Substitutions in a minibinder against a Clostridium NlpC/P60 protein

The target was an NlpC/P60 domain-containing protein from Clostridium sp.

Target sequence: MTQYVSNGSTSSNRPSRGGSGDSNVIAPPNASGSSIVGYAYKFLGVPYQWGGNGPNTFDCSGLTRYVYAANGINLPRVAQDQMNKGTPVSNPQPGDLVFFGSGGYAYHVGIYVGNNSYLHAPQDNEVVKISPMSRHDYIGARRY

Starting binder, a 76-residue minibinder: SEKEAERKLKELMEKHPEKLKGLLEELEKVLEEGAYNIFHKYFGELLKNEKEAEEVFKPFVKFYKRYKEEKKKANQ

Predicted structure:
């Protein structure tokens, strides 16, 4: 047993809790080294809320905006504008935004995580989760 | 303020009943996944900025949830 345990690893000095029901703050990671997907994974289980901007609750485009902001990329607030601003891609890669819509309007967005799956804040009474992309309302992907 | 947001929402709904109708119909179809995004689709351009849109959306949420509860009771 080295000093690593008590060496001030001072577990008490660390932000040791993600926000689980706290109304305040999930401590952000060190920004520049984190992948979009890796950071997004920290929010699995966070409740959905209509109009949620994070970190304690999210709606779909609020989650993508929050995650991307931690990586230095400022997204617009609504999914349609996020889609308009991003660079179209045919085959999404992890970290890309994926959009769902009707009548030419994107009303939902998530973060592609591989294996035909995406991470998103889905709807009221649910939590941030990973879902398969096999949806009939898929309208495209964007890269920033 | 909350009172100003409520007054603005009432104004929007009274002046633009066709937009309100479209908004309500679309929300029922999309299972509430994009409630703020759909609200913004119909009313966003009539609002000054993102902050006002978010503020006016709060009383709309209360209105819509009550609207759905009342509609469900009327159908039972």
């Amino acid at each position: 047993m080295t000093q690593y345990v008590s060496n001030g690893s001072t577990s008490s000095n660390r932000p040791s809790r993600g926000g689980s029901g706290d109304s305040n703050v999930i401590a952000p990671p060190n920004a520049s080294g984190s992948s979009i997907v890796g950071y997004a994974y920290k929010f699995l289980g966070v409740p959905y809320q209509w109009g949620g901007n994070g970190p304690n609750t999210f709606d779909c485009s609020g989650l993508t905006r929050y995650v991307y902001a931690a990586n230095g990329i400022n997204l617009p607030r609504v999914a349609q504008d996020q889609m308009n601003k991003g660079t179209p891609v045919s085959n999404p890669q992890p970290g890309d935004l994926v959009f769902f819509g009707s009548g030419g309007y994107a009303y939902h967005v998530g973060i592609y995580v591989g294996n035909n799956s995406y991470l998103h804040a889905p709807q009221d009474n649910e939590v941030v989760k990973i879902s398969p992309m096999s949806r009939h309302d898929y309208i495209g992907a964007r890269r920033y | 303020s909350e009172k100003e947001a409520e007054r603005k929402l009432k104004e929007l709904m009274e002046k633009h009943p066709e937009k309100l109708k479209g908004l309500l119909e679309e929300l029922e179809k999309v299972l509430e996944e994009g409630a703020y995004n759909i609200f913004h689709k119909y009313f966003g351009e009539l609002l000054k900025n993102e902050k006002e849109a978010e503020e006016v959306f709060k009383p709309f949420v209360k209105f819509y949830k009550r609207y759905k509860e009342e509609k469900k009771k009327a159908n039972q």

Every structure here was computed, and every binding outcome is a prediction drawn from those structures rather than a measurement.

Round 1. The starting binder received E33M, E54Q and F57L. Loop residue E33 had touched target Y48 and H108 and formed a salt bridge with R135. In helix 4, E54 had paired with target N53 and R77, and F57 had rested on W50 and G51. The result was a large predicted loss. No reliable pose emerged, leaving the cause unresolved.

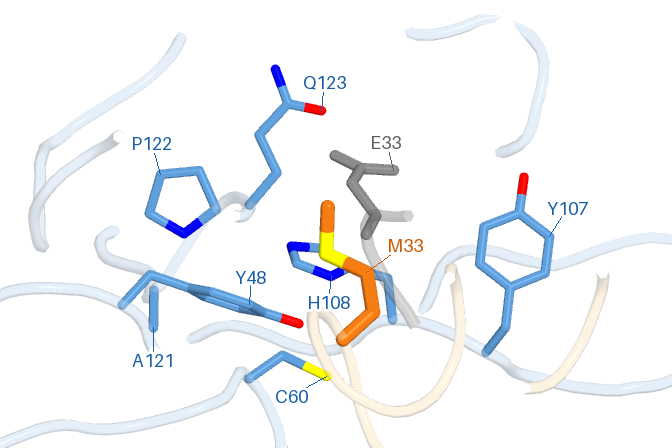
E33M overlaid on the earlier pose near target Y48 and H108, with the old side chain gray, the new one orange and target residues blue. Dashes in these pictures mark polar contacts in a single prediction; the text follows the consensus of the predictions, so the two can differ.

Round 2. E33D shortened the acid facing target R135. Y36R replaced a helix 3 ring lying against target G51, R77 and V78, and E50Y removed a helix 4 salt bridge to target R65. Predicted binding fell sharply, and the binder could not be placed with confidence. Trading an acid for a base near the target's arginines may have been unfavorable.

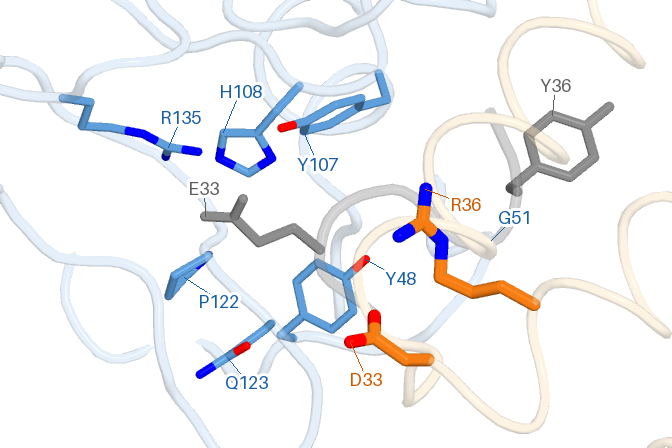
E33D and Y36R overlaid on the earlier pose near target G51, H108 and R135.

Round 3. E32I altered a loop residue touching target W50, and came with N37W in helix 3. N37 had hydrogen-bonded to target S61 and the A79 backbone while contacting V78, Y105 and Y107. A large predicted loss followed, with no dependable pose. Tryptophan probably could not fit the small polar site, although E32I may have contributed.

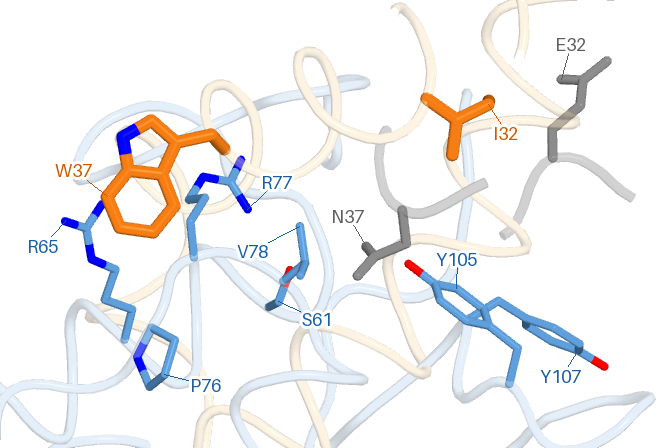
N37W and E32I overlaid on the earlier pose near target S61, V78 and Y107.

Round 4. E32M, F57W and V61Q changed three residues that had all contacted target W50, the last two from helix 4. Together they gave a large predicted loss. The binding mode was uncertain, but extra bulk and a new polar group may have disturbed the packing around that ring.

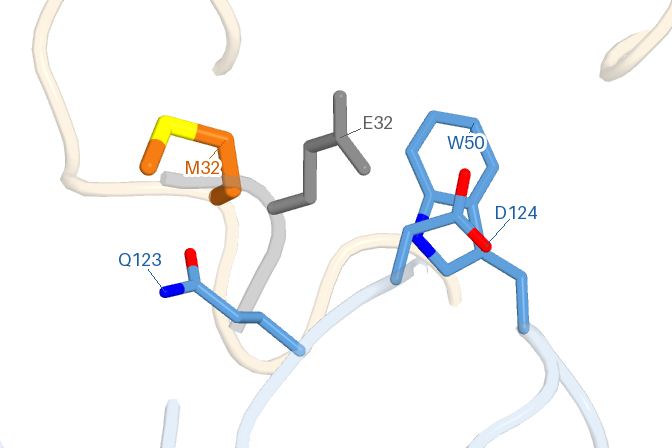
E32M with target W50, Q123 and D124.

Round 5. E33M again removed the acid paired with target R135, this time alongside K48E, at a binder loop position without steady target contact. The pair produced a large predicted gain and became the best design so far. M33 lay against target Y107 and H108, and binder E32 no longer sat close to the like-charged target D124. Flexible, nonpolar methionine plausibly suited those rings. E48 made no steady contact, but its share of the gain was not separated.

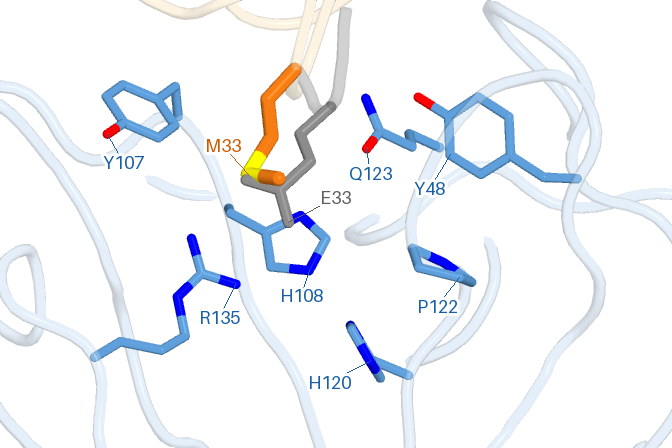
E33M with target Y107, H108 and R135.

Round 6. L31D replaced a loop leucine that had only grazed target Q123. This brought a predicted gain and was carried forward. D31 hydrogen-bonded to Q123 through its own backbone, so aspartate may have helped indirectly by favoring a suitable loop shape.

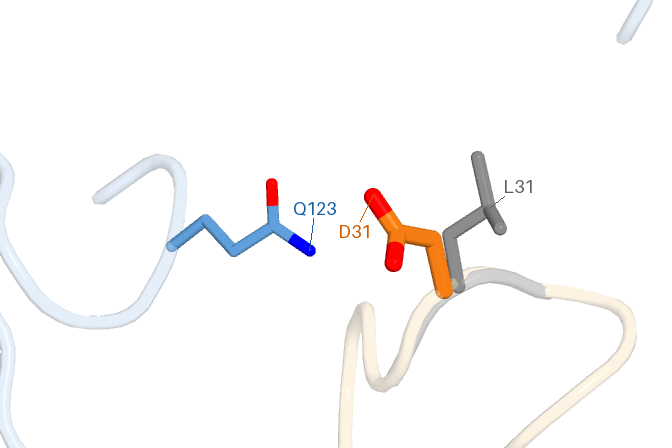
L31D with target Q123.

Round 7. Y36R and F57V replaced two aromatic residues, one against target G51, R77 and V78, the other against W50 and G51. The predicted loss was large, and no credible pose remained. Arginine could have repelled R77, while valine could have left W50 poorly covered.

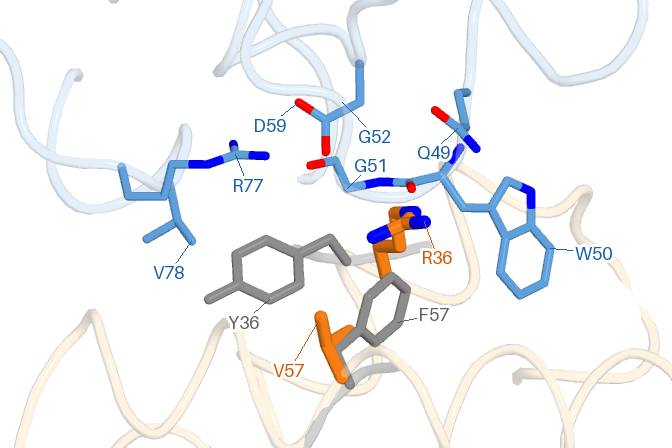
Y36R and F57V overlaid on the earlier pose near target W50, G51 and R77.

Round 8. A35L enlarged a helix 3 residue that sat against target W50. This single substitution caused a large predicted loss. The binder had no well-defined placement, suggesting that there was room for a methyl group here but not for leucine.

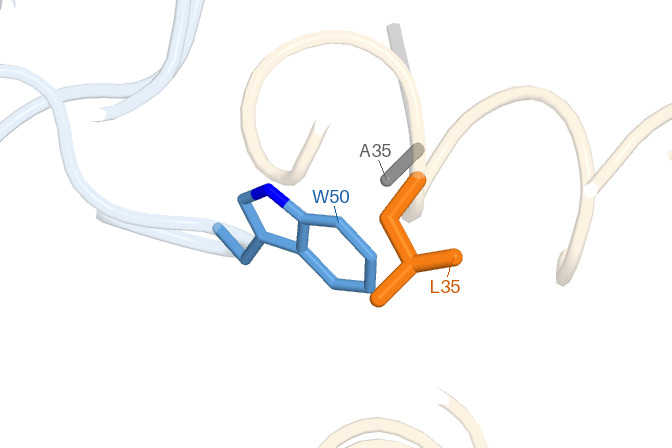
A35L overlaid on the earlier pose beside target W50.

Round 9. E54Q neutralized the acid that had hydrogen-bonded to target N53 and formed a salt bridge with R77. Predicted binding was essentially unchanged, and the substitution was not kept. Q54 retained the N53 bond, but the R77 bridge disappeared, as did that between binder E50 and target R65. Those charge pairs apparently added little.

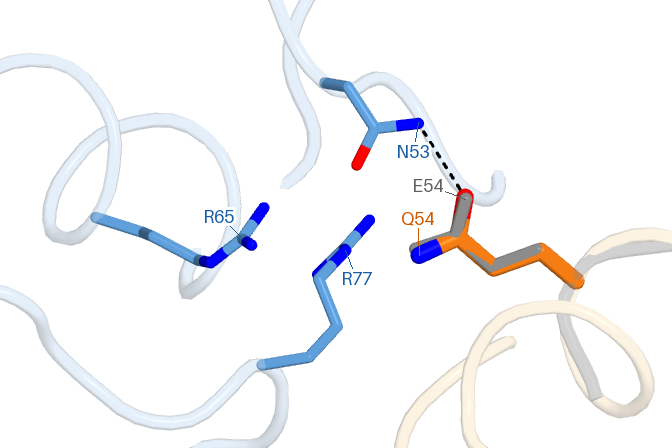
E54Q with target N53, R65 and R77.

Round 10. E54K reversed the charge of the same partner of target N53 and R77. The outcome was a large predicted loss, without a trustworthy pose. Since a neutral amide had been tolerated, repulsion from target R77 and R65 was a likelier cause than the missing salt bridge.

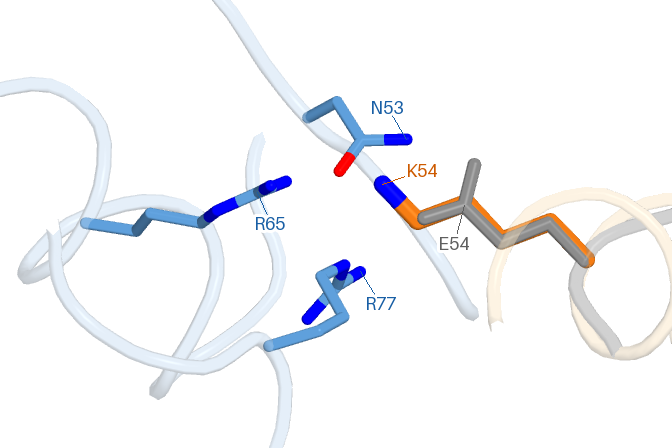
E54K overlaid on the earlier pose near target N53, R65 and R77.

Round 11. V30L, M33F and Y36W enlarged three side chains. V30, in helix 2, had touched target Y107; M33 had contacted Y107, H108 and R135; and Y36 had met G51, R77 and V78. The combination led to a large predicted loss. L30 kept Y107, F33 additionally reached P122 and Q123, and W36 exchanged G51 for D59 and a hydrogen bond to the R77 backbone. However, binder N37 lost its S61 bond and V78 contact, so the added bulk may have displaced an important polar anchor.

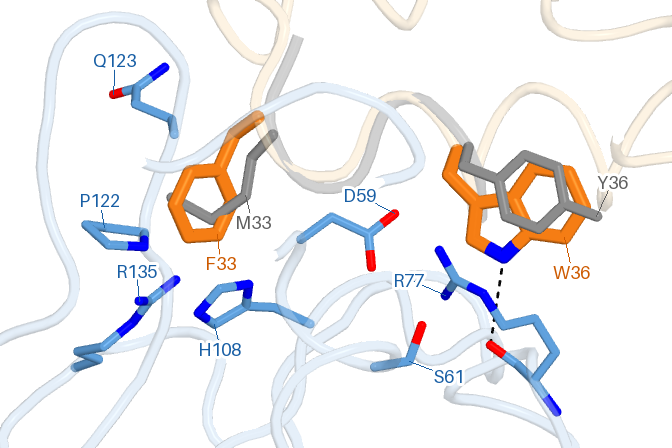
M33F and Y36W with target D59, S61, R77 and H108.

Round 12. D31L restored leucine where the binder backbone had bonded to target Q123, and E54Y replaced the partner of N53 and R77. A large predicted loss resulted, with the pose unresolved. The round 5 design had docked with L31, which pointed to tyrosine as the main problem, perhaps because of its size.

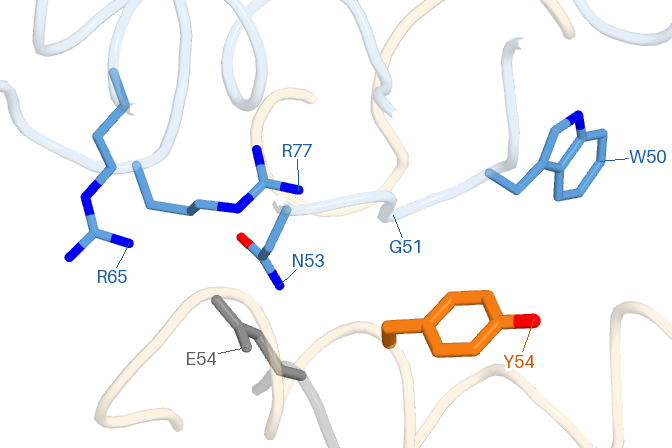
E54Y overlaid on the earlier pose near target N53 and R77.

Round 13. Y36L removed the ring against target G51, R77 and V78, while F57Y added a hydroxyl to the ring against W50 and G51. The variant showed a large predicted loss and no convincing pose. Leucine may have covered the arginine less well, or the hydroxyl may have lacked a partner.

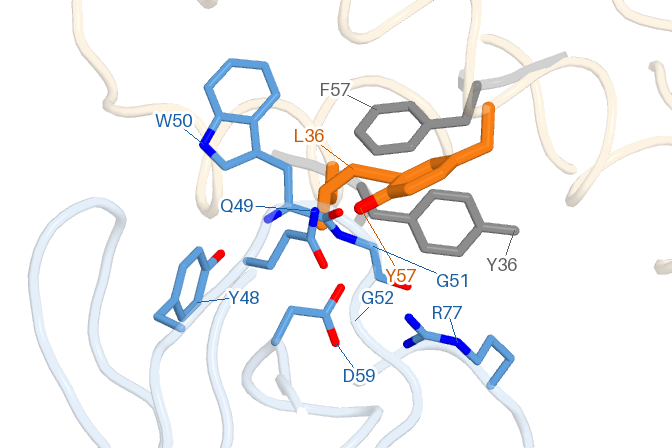
Y36L and F57Y overlaid on the earlier pose near target W50, G51 and R77.

Round 14. E32N, M33A and I38V shortened three side chains. E32 had touched target W50, M33 had lain on Y107, H108 and R135, and I38, in helix 3, had contacted Y107. The predicted loss was large. N32 and A33 made backbone hydrogen bonds to target W50 and Y48, respectively, but the methionine's contacts vanished, V38 scarcely reached Y107, and D31 lost its Q123 bond. The new bonds probably could not offset the thinner packing.

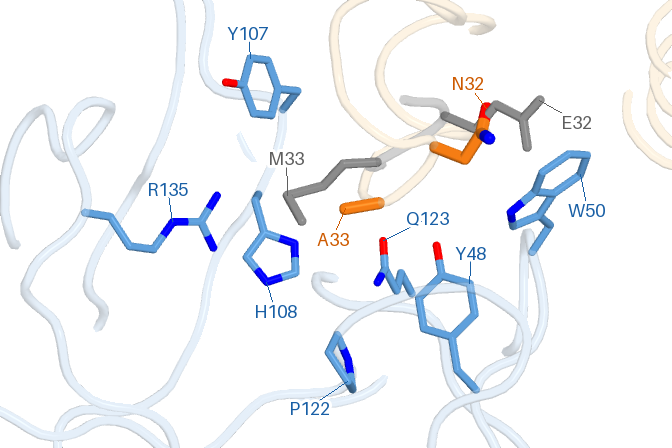
M33A and E32N with target Y48, W50, Y107 and H108.

Round 15. L23F, at a helix 2 position with no steady target contact, accompanied E54Q and F57L. E54 had paired with target N53 and R77, and F57 had covered W50 and G51. The three yielded a predicted gain and formed the new best design so far. F23, L57 and binder L27 all contacted target W50, while E32 left it. Q54 bonded to the target G51 backbone, and binder E50 switched its salt bridge from R65 to R77. The new ring may have complemented the smaller L57. E54Q and F57L had also been part of the loss in round 1, so their effect seemed to depend on the surrounding sequence.

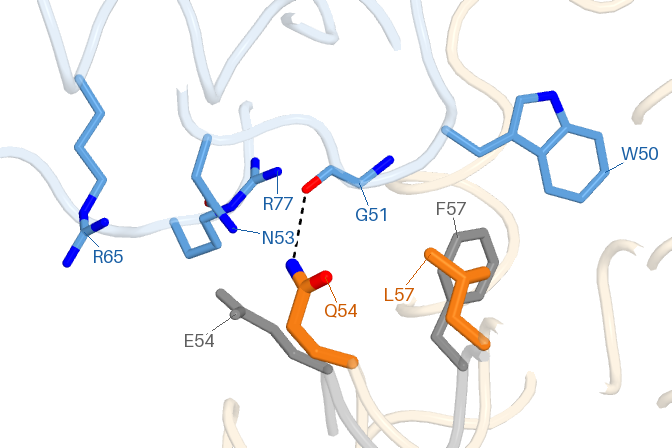
E54Q and F57L with target W50, G51 and R77.

Round 16. F23L removed the ring against target W50, E32L changed a residue in marginal contact with Q123, and Q54H replaced the amide bonded to G51. This gave a large predicted loss. The pose shifted: L23 and L32 made no steady contact, H54 lay on target Y107, and the binder's contacts from D31 to Q123, M33 to H108 and Y36 to D59 were lost. Weaker anchoring around W50 and G51 may have allowed the movement.

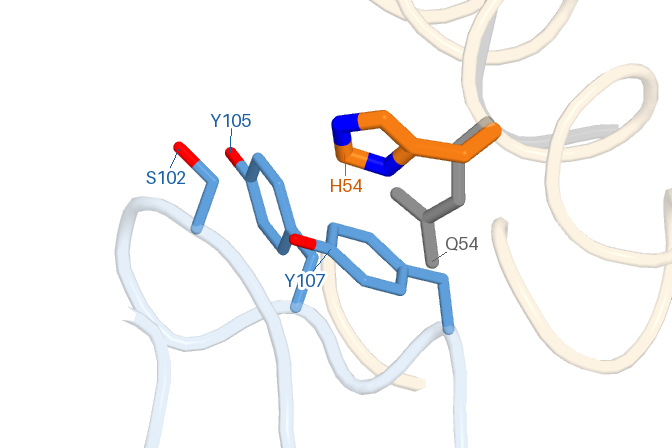
Q54H with target S102, Y105 and Y107, the old binder overlaid on the new pose.

The best design overall came from round 15 and carried L23F, L31D, E33M, K48E, E54Q and F57L. It had a confidently modelled interface and a large predicted gain over the start.

Final binder: SEKEAERKLKELMEKHPEKLKGFLEELEKVDEMGAYNIFHKYFGELLENEKEAQEVLKPFVKFYKRYKEEKKKANQ

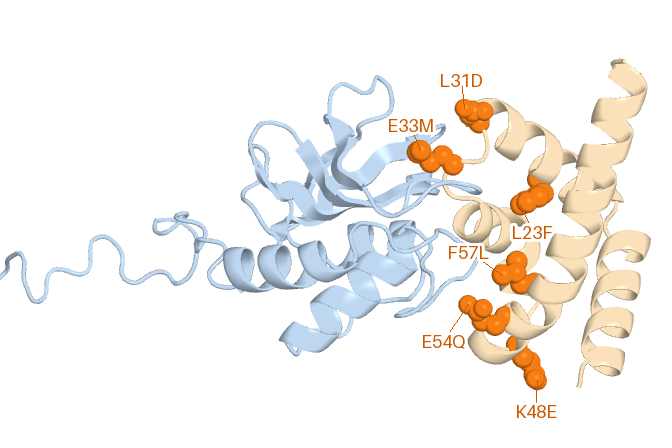
The final complex, with the target pale blue, the binder pale orange and side chains that differ from the start as orange spheres.

Overall, the predictions favored a close-fitting, largely nonpolar pocket around target W50, built from binder F23, L27, L57, F60, V61, Y64 and a small A35. They favored nonpolar side chains of moderate size against target Y107, supplied by V30, I38 and M33, the last also reaching H108 and R135. Binder N37 provided hydrogen bonds to target S61 and A79, and Y36 lay against G51, D59 and R77, although neither was substituted alone. Aspartate was preferred to leucine at binder position 31, and glutamate or glutamine suited position 54. The predictions disfavored positive charge near target R77, added bulk at binder positions 35 and 54, and combinations that displaced N37 or thinned the packing on Y107.